# Design review: a minibinder against a Ktedonobacteria methyltransferase domain protein

The target is a methyltransferase type 12 domain-containing protein from Ktedonobacteria, possibly represented here by a single domain.

Target sequence: MNTYYRGKRAAAYNQTWKTFSDKTLAATIATIDLERLQEIPAIKEKQPEILDVACGTGLLLQQLARLLPQADSHGIDQSPDMLIQAQKLLANMPNIHLAQGTLKGDSMATLPYQPAAFDLITCTNTFHYLDNPQAVLEGLATLLAPHGQLILEDYARRPFPFPWRTFEWFIKRIDPQHNKAYTLPEAQKICEKAGLHILAASTFSAGLVWRGWVLRAEIVRDK

The binder is a helical miniprotein of 82 residues.

Starting sequence: LSKSQEKLAEKDKKQYDKELDKIKKDIKKFVRKYAKDHGASEKNQEKAVQAIERAPDKMQIMTIVKLVMTGDYKQIKKLLDQ

Predicted complex (target, then binder):
Amino acid sequence: MNTYYRGKRAAAYNQTWKTFSDKTLAATIATIDLERLQEIPAIKEKQPEILDVACGTGLLLQQLARLLPQADSHGIDQSPDMLIQAQKLLANMPNIHLAQGTLKGDSMATLPYQPAAFDLITCTNTFHYLDNPQAVLEGLATLLAPHGQLILEDYARRPFPFPWRTFEWFIKRIDPQHNKAYTLPEAQKICEKAGLHILAASTFSAGLVWRGWVLRAEIVRDK
Amino acid sequence: LSKSQEKLAEKDKKQYDKELDKIKKDIKKFVRKYAKDHGASEKNQEKAVQAIERAPDKMQIMTIVKLVMTGDYKQIKKLLDQ
Repeated sequence: MNTYYRGKRAAAYNQTWKTFSDKTLAATIATIDLERLQEIPAIKEKQPEILDVACGTGLLLQQLARLLPQADSHGIDQSPDMLIQAQKLLANMPNIHLAQGTLKGDSMATLPYQPAAFDLITCTNTFHYLDNPQAVLEGLATLLAPHGQLILEDYARRPFPFPWRTFEWFIKRIDPQHNKAYTLPEAQKICEKAGLHILAASTFSAGLVWRGWVLRAEIVRDK
Repeated sequence: LSKSQEKLAEKDKKQYDKELDKIKKDIKKFVRKYAKDHGASEKNQEKAVQAIERAPDKMQIMTIVKLVMTGDYKQIKKLLDQ
């Protein structure tokens, strides 16, 4: 919900945006190995630790808190305004911890988290903003517990014959912070260069003309 | 998906709407030119411009640009008729 709607057409535009958000959340959640998270208390004698990176207004954290109400869920975002909205959304939910944090490779060590702390790390709708996505993924890999899972999702670059460079020219005029959209194979390759092994990957429709990709990864084990 | 669109936590709705209007002014010119250069009728060019003007956020502007670039003016008309 990024703007105030005006006029008789607000409902149609709201439906398009809601459809995109709902489809993205559903695809992300469907890609999580939830059973493995639910087994953590028996295996480790503690609750799962969850991190949502670039958590925005907290919509994914809200869904995760409903699915795993005993988990300790953490969210970071660089925008204080987003965190204010996330605090409001999540106010009545236990075990939610929000912090301000920047997603740059050289800043990952300053995040307030221990190495290997998280059984689940999610990063959605953010990959296209990253200047150095490999360095960020390397940092996230250090935060994953053994057998922890990273879920990475973003909207998908549309391949030839769609004139993607022309479209990105428009995107950068609309949203100057946008860096680059990726295809799923490109994102997989960056994950592999960052020391992550891909366990599952798919593309999905995010409504109308939008598609996304989502993947699940773990740290590479030398075996 | 623009992080700027998701950052509606800005307190000043008027400033966001002003920035959006600036974006629309630029994008309408380029969208019309793109549509014309790719064979769109004057009527379809106007549909594209009208849809951009009525878009409530950056995501919808990007969606309309993508529809123009794929020539899907039937879908643009559906958005305008809703």

The site on the target is rich in aromatic and aliphatic side chains. Helices contribute Y13, W17 and F20, along with F167, W169, F170, I171 and I174. A strand supplies W210, and loops add F162, L208 and V209. Its charged residues include R6, R9, R173 and D175.

All structures and binding outcomes described here come from computation, and none has been measured.

## 1. S2T and M62I

Together, S2T and M62I leave predicted affinity about where it starts. Binder position 2 has no steady target contact in either form. On helix 3, M62 lies against target I174, D175 and W210. Isoleucine keeps I174 and W210 but exchanges D175 for F167 and I171, which suggests that either hydrophobic side chain can fill this space. The starting design remains the running best.

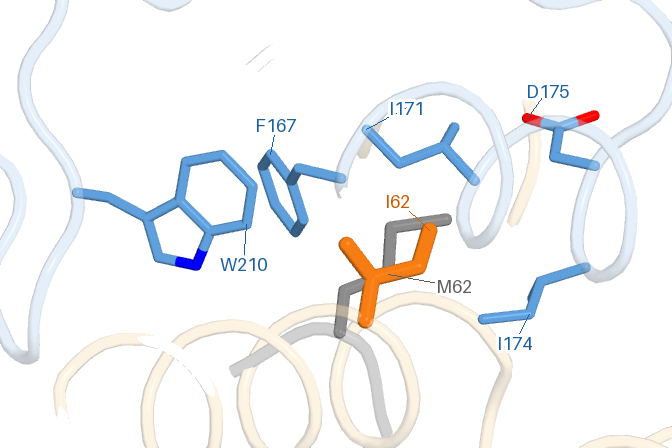
M62I is shown with the old side chain in gray, the new one in orange, and target F167, I171, I174, D175 and W210 in blue. Each close-up shows one of several predicted models, with close polar atoms joined by dashes; the text follows the consensus of the predictions, so the two can differ.

## 2. L79V

The calculation is essentially indifferent to L79V. The leucine, on binder helix 4, only grazes target R9, and valine has no steady contact, so there is apparently little to lose in this pose. The replacement is not kept.

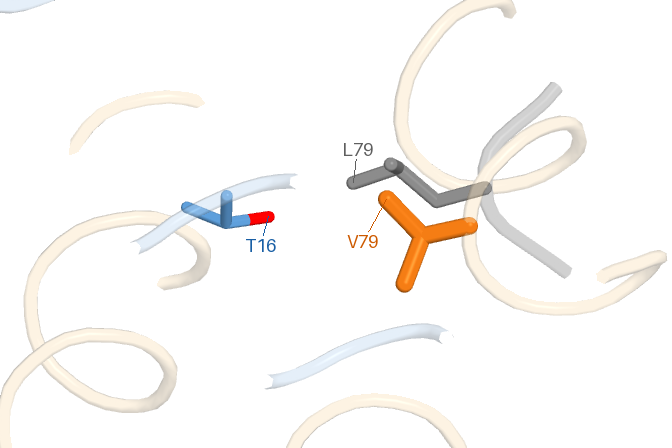
L79V is shown with target T16.

## 3. I23L

Predicted affinity decreases sharply with I23L. The isoleucine on binder helix 1 rests against target I174, whereas the variant cannot be placed reliably on the target. Leucine is similarly hydrophobic but branches farther from the backbone, so shape may matter here, either for meeting I174 or for holding the binder's helices together. I23 stays.

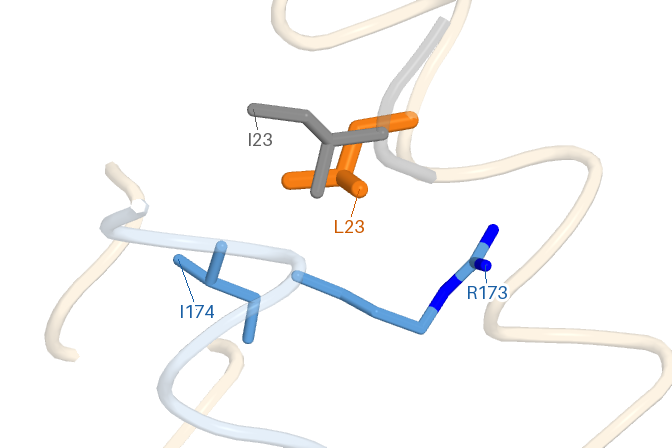
I23L is shown with target R173 and I174.

## 4. E6M and Q60L

The pair E6M and Q60L is strongly disfavored by the calculation. In the running best, E6 on helix 1 contacts target M82, and Q60 on helix 3 brushes target T16 and W17. Both become hydrophobic, and no dependable binding pose emerges. The modest original contacts do not explain so large a loss, and neither replacement can be blamed alone. Both are dropped.

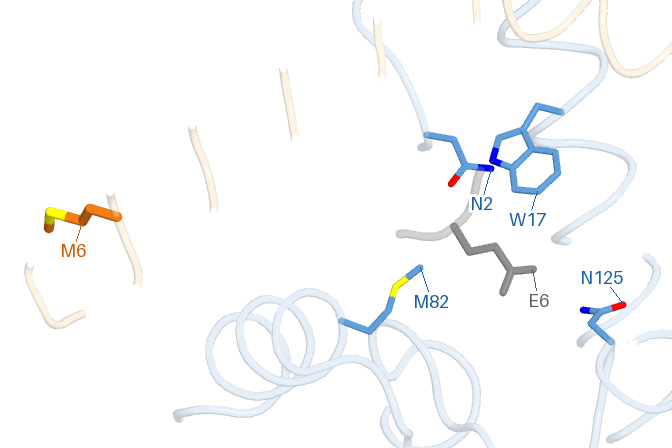
E6M is shown with target N2, W17, M82 and N125, with the variant laid onto the earlier design's pose.

## 5. M59F and K66L

With M59F and K66L, predicted affinity increases. Both positions lie on binder helix 3. F59 retains methionine's contacts with target W17, F20 and W210 and adds T16, bringing a ring into an aromatic cluster. L66 gives up lysine's hydrogen bond to the backbone of target V209, but still touches F162, F167 and V209 and now reaches W210.

Closer aromatic packing and the removal of a charge from nonpolar surroundings are both plausible reasons, although this variant cannot separate them. It becomes the running best.

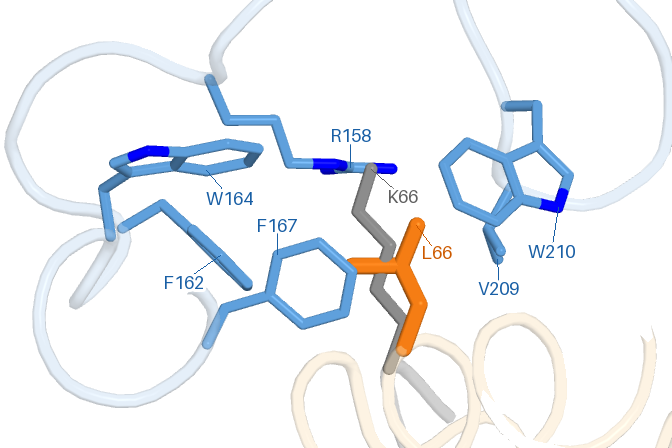
K66L is shown among target R158, F162, W164, F167, V209 and W210.

## 6. E6F and A55M

The variant carrying E6F and A55M underperforms in silico by a wide margin. Binder E6 touches target T57 in the running best, while A55, in the loop before helix 3, just reaches target Y13. The variant has no trustworthy pose. Added bulk at either position could be responsible, and neither replacement is retained.

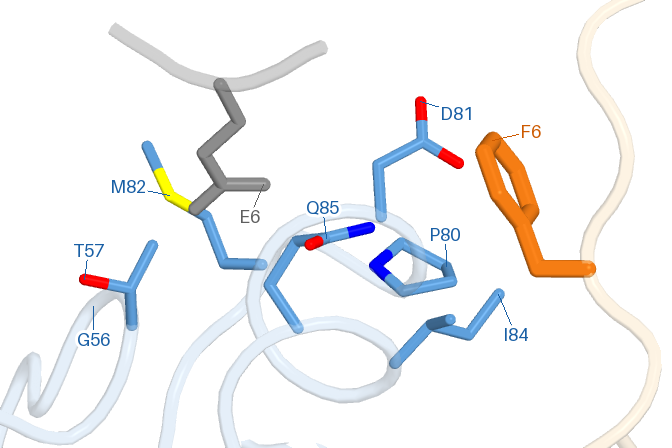
E6F is shown near target T57, P80, D81, M82 and I84, with the variant laid onto the earlier design's pose.

## 7. I27K

I27K brings a large decrease in predicted affinity. From binder helix 1, isoleucine meets target F170 and I174; with lysine, the modelled complex becomes too uncertain to interpret. The likely cost is placing a charge against a hydrophobic patch. I27 is retained.

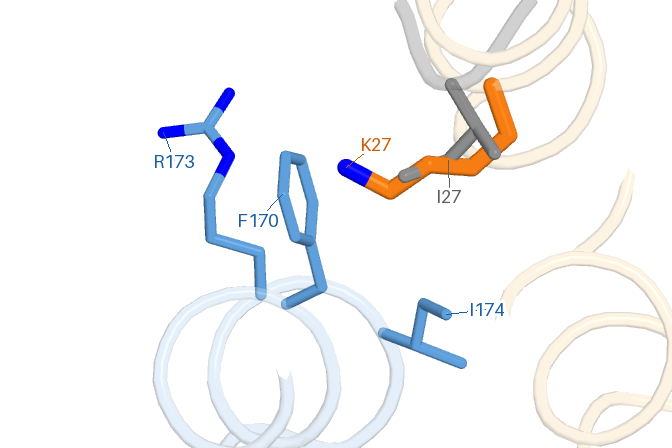
I27K is shown with target F170, R173 and I174.

## 8. T63L

The calculation strongly disfavors T63L. Threonine on binder helix 3 both touches target W210 and forms a hydrogen bond with it. Leucine loses both interactions and contacts target T16 and L208 as the binder moves. This position appears to need a small polar side chain despite its hydrophobic neighbors, though the lost hydroxyl and the extra bulk could each contribute. T63 stays.

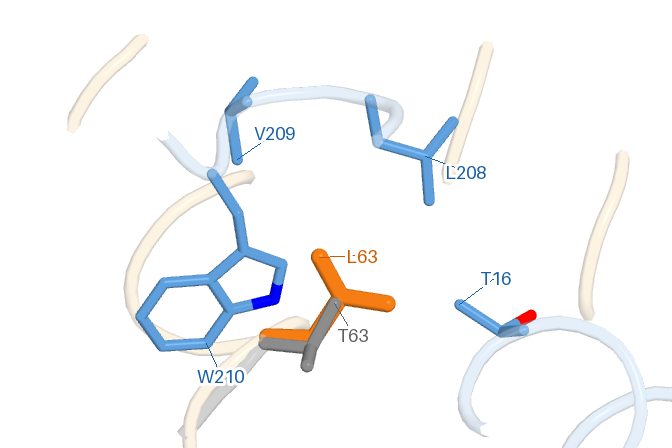
T63L is shown with target T16, L208, V209 and W210.

## 9. E6A and F59N

Predicted affinity decreases when E6A and F59N are combined. Alanine loses glutamate's contact with target T57. Asparagine keeps target W17 but loses T16, F20 and W210, and elsewhere binder V31 leaves target F170. A short amide is probably a poor partner for the aromatic cluster, although E6A may share responsibility. The running best is unchanged.

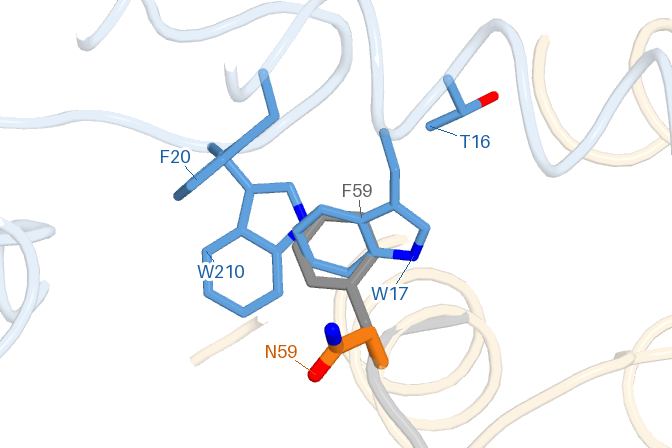
F59N is shown with target T16, W17, F20 and W210.

## 10. F59G

On its own, F59G underperforms in silico. Without a side chain, binder position 59 keeps only a marginal contact with target W17. The pose changes, separating binder V31 from target F170 and binder M62 from target D175. This isolated replacement supports the inference that filling the aromatic cluster matters, and F59 is kept.

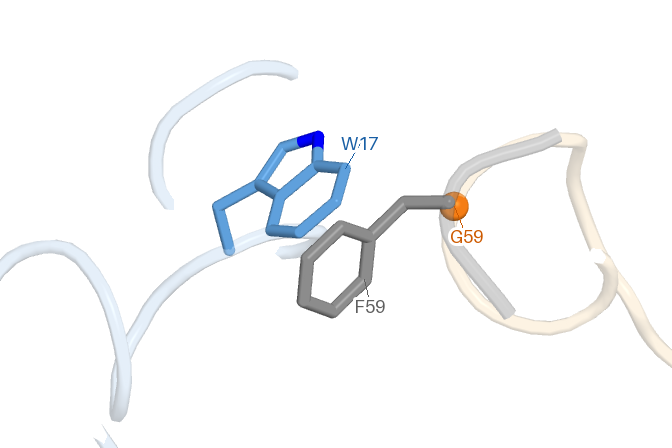
F59G is shown with target W17, with the old binder laid onto the new pose.

## 11. F30E

F30E is favored by the calculation. On binder helix 1, glutamate contacts target W169 and F170, just as phenylalanine does. The binder repositions: its Y34 gains target F170 and its L1 gains target I84, while its I27 loses F170.

The contacts do not clearly explain the gain. Glutamate's methylene groups may preserve enough packing while its charge suits nearby target R173, but no salt bridge between them appears. This variant becomes the running best, carrying F30E alongside M59F and K66L.

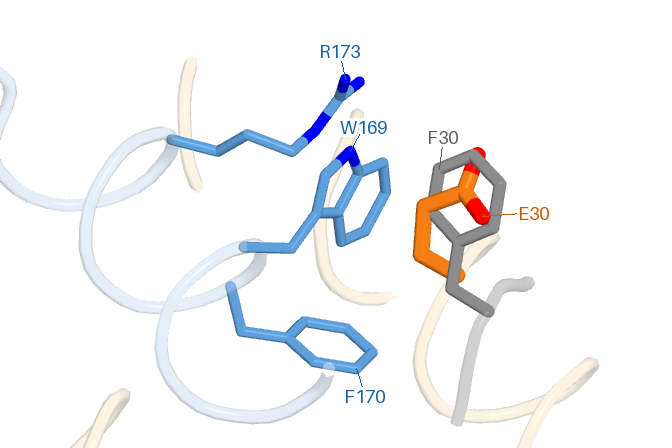
F30E is shown with target W169, F170 and R173.

## 12. L67T

Predicted affinity holds roughly steady with L67T. Leucine on binder helix 3 leans on target V209, which threonine only skims. Elsewhere, binder A51 and Q60 gain hydrogen bonds with target Y13, while binder V31 and M69 lose target F170 and P163, respectively. Either these changes balance or the V209 contact contributes little. L67 stays.

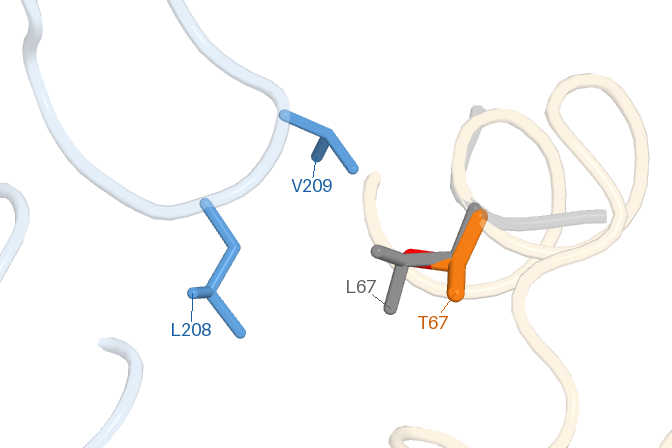
L67T is shown with target L208 and V209.

## 13. L67Q

L67Q performs on a par with the running best in silico. Glutamine maintains the contact with target V209, and the same hydrogen bonds to target Y13 appear. With both threonine and glutamine tolerated, binder position 67 probably sits at the interface rim, where a polar group can still reach water. The replacement is not carried forward.

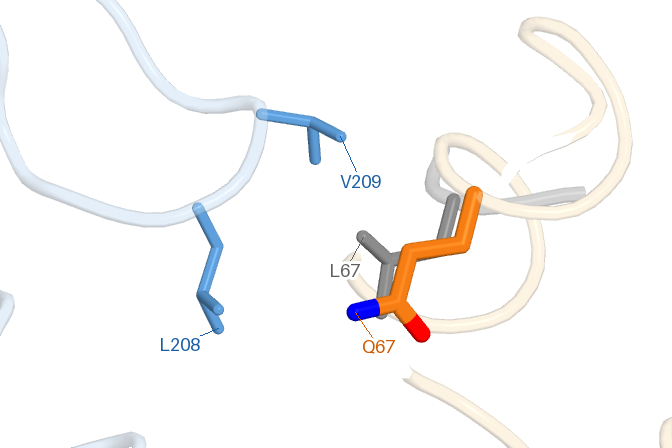
L67Q is shown with target L208 and V209.

## 14. M69I

M69I makes no appreciable difference to predicted affinity. Methionine, late in binder helix 3, spans target F162, P163, T166, F167 and F170. Isoleucine keeps all but F170, so a shorter hydrophobic side chain seems to cover this patch adequately. The running best keeps M69.

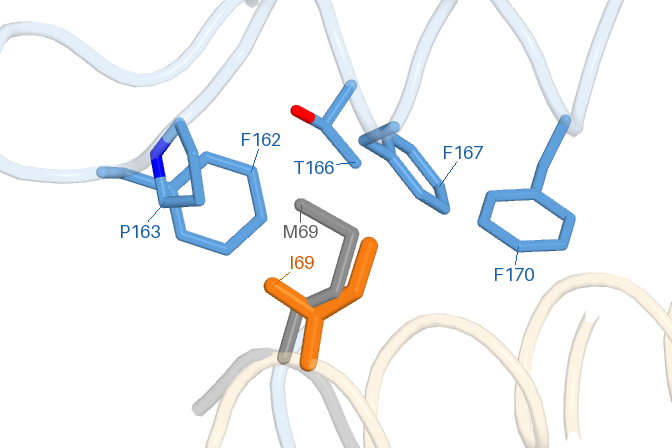
M69I is shown with target F162, P163, T166, F167 and F170.

## 15. K58Y

With K58Y, predicted affinity decreases. Lysine on binder helix 3 lies along target I174 and D175 and forms a salt bridge with the latter. Tyrosine touches the same residues but cannot supply the positive charge. Loss of that pairing is the simplest explanation, and K58 is retained.

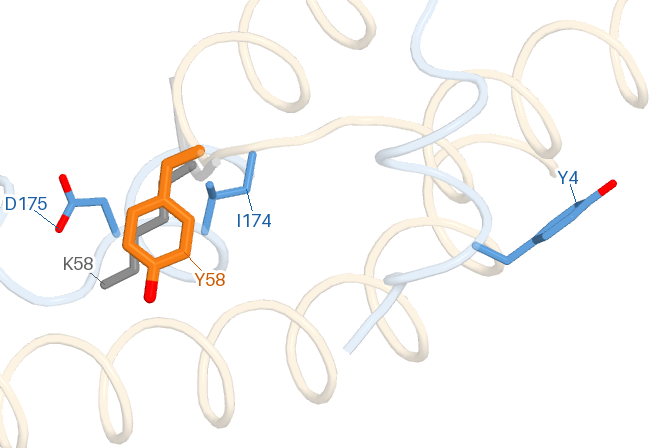
K58Y is shown with target Y4, I174 and D175.

## 16. P56D

P56D outperforms the running best in silico. In the binder loop before helix 3, proline touches target R9 and makes a backbone hydrogen bond to it. Aspartate forms a salt bridge with R9 instead. Binder L79 also gains target Y13 and T16, and binder Q82 gains Y13, while binder V31 loses target F170. Charge complementarity probably helps, and removing proline's constraint may let the binder settle differently. The replacement is kept.

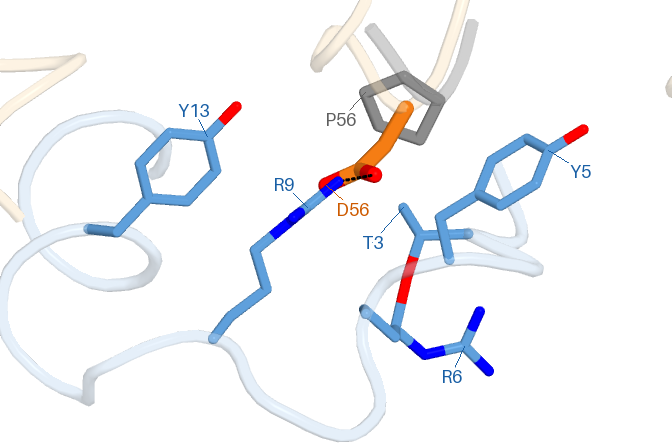
P56D is shown with target T3, Y5, R6, R9 and Y13.

## The resulting design

The best design overall carries F30E, P56D, M59F and K66L. It far outperforms the starting design in silico, and its interface is predicted with confidence.

Final sequence: LSKSQEKLAEKDKKQYDKELDKIKKDIKKEVRKYAKDHGASEKNQEKAVQAIERADDKFQIMTIVLLVMTGDYKQIKKLLDQ

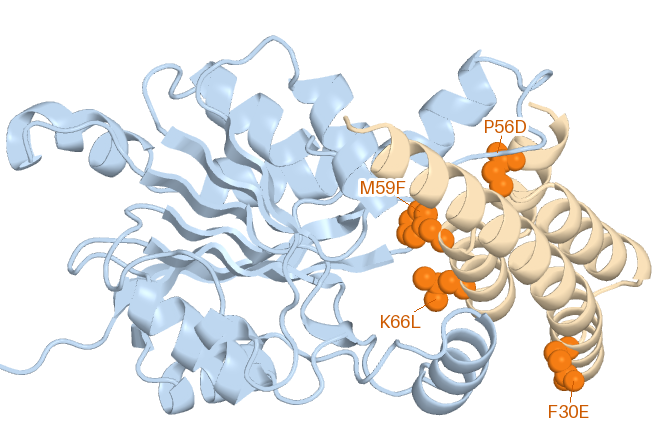
The whole final complex is shown with the target in pale blue, the binder in pale orange, and the side chains that differ from the start as orange spheres.

## What this target wants from a binder

The predictions favor a largely hydrophobic face on binder helix 3. A large nonpolar side chain such as phenylalanine suits position 59, against target W17, F20 and W210. Leucine at 66, favored together with F59, meets target F162, F167, V209 and W210. Binder M62, V65 and M69 extend this face, with isoleucine tolerated at 62 and 69. On helix 1, the calculation favors keeping isoleucine at 23 and 27, against target I174.

The favored polar residues mostly have specific partners: binder T63 with target W210, binder D56 with target R9, and binder K58 near target D175, although that last salt bridge is absent from the final model. Glutamate is preferred to phenylalanine at binder position 30 for less certain reasons, and position 67 accepts polar side chains.

The predictions argue against leucine at binder positions 23 and 63, lysine at 27, tyrosine at 58, and removing the side chain at 59. They also disfavor E6M with Q60L, E6F with A55M, and E6A with F59N, though these are assessed only as pairs. Added hydrophobicity is therefore no general route to higher predicted affinity, even at this aromatic site, where shape and polar pairing appear to matter as well.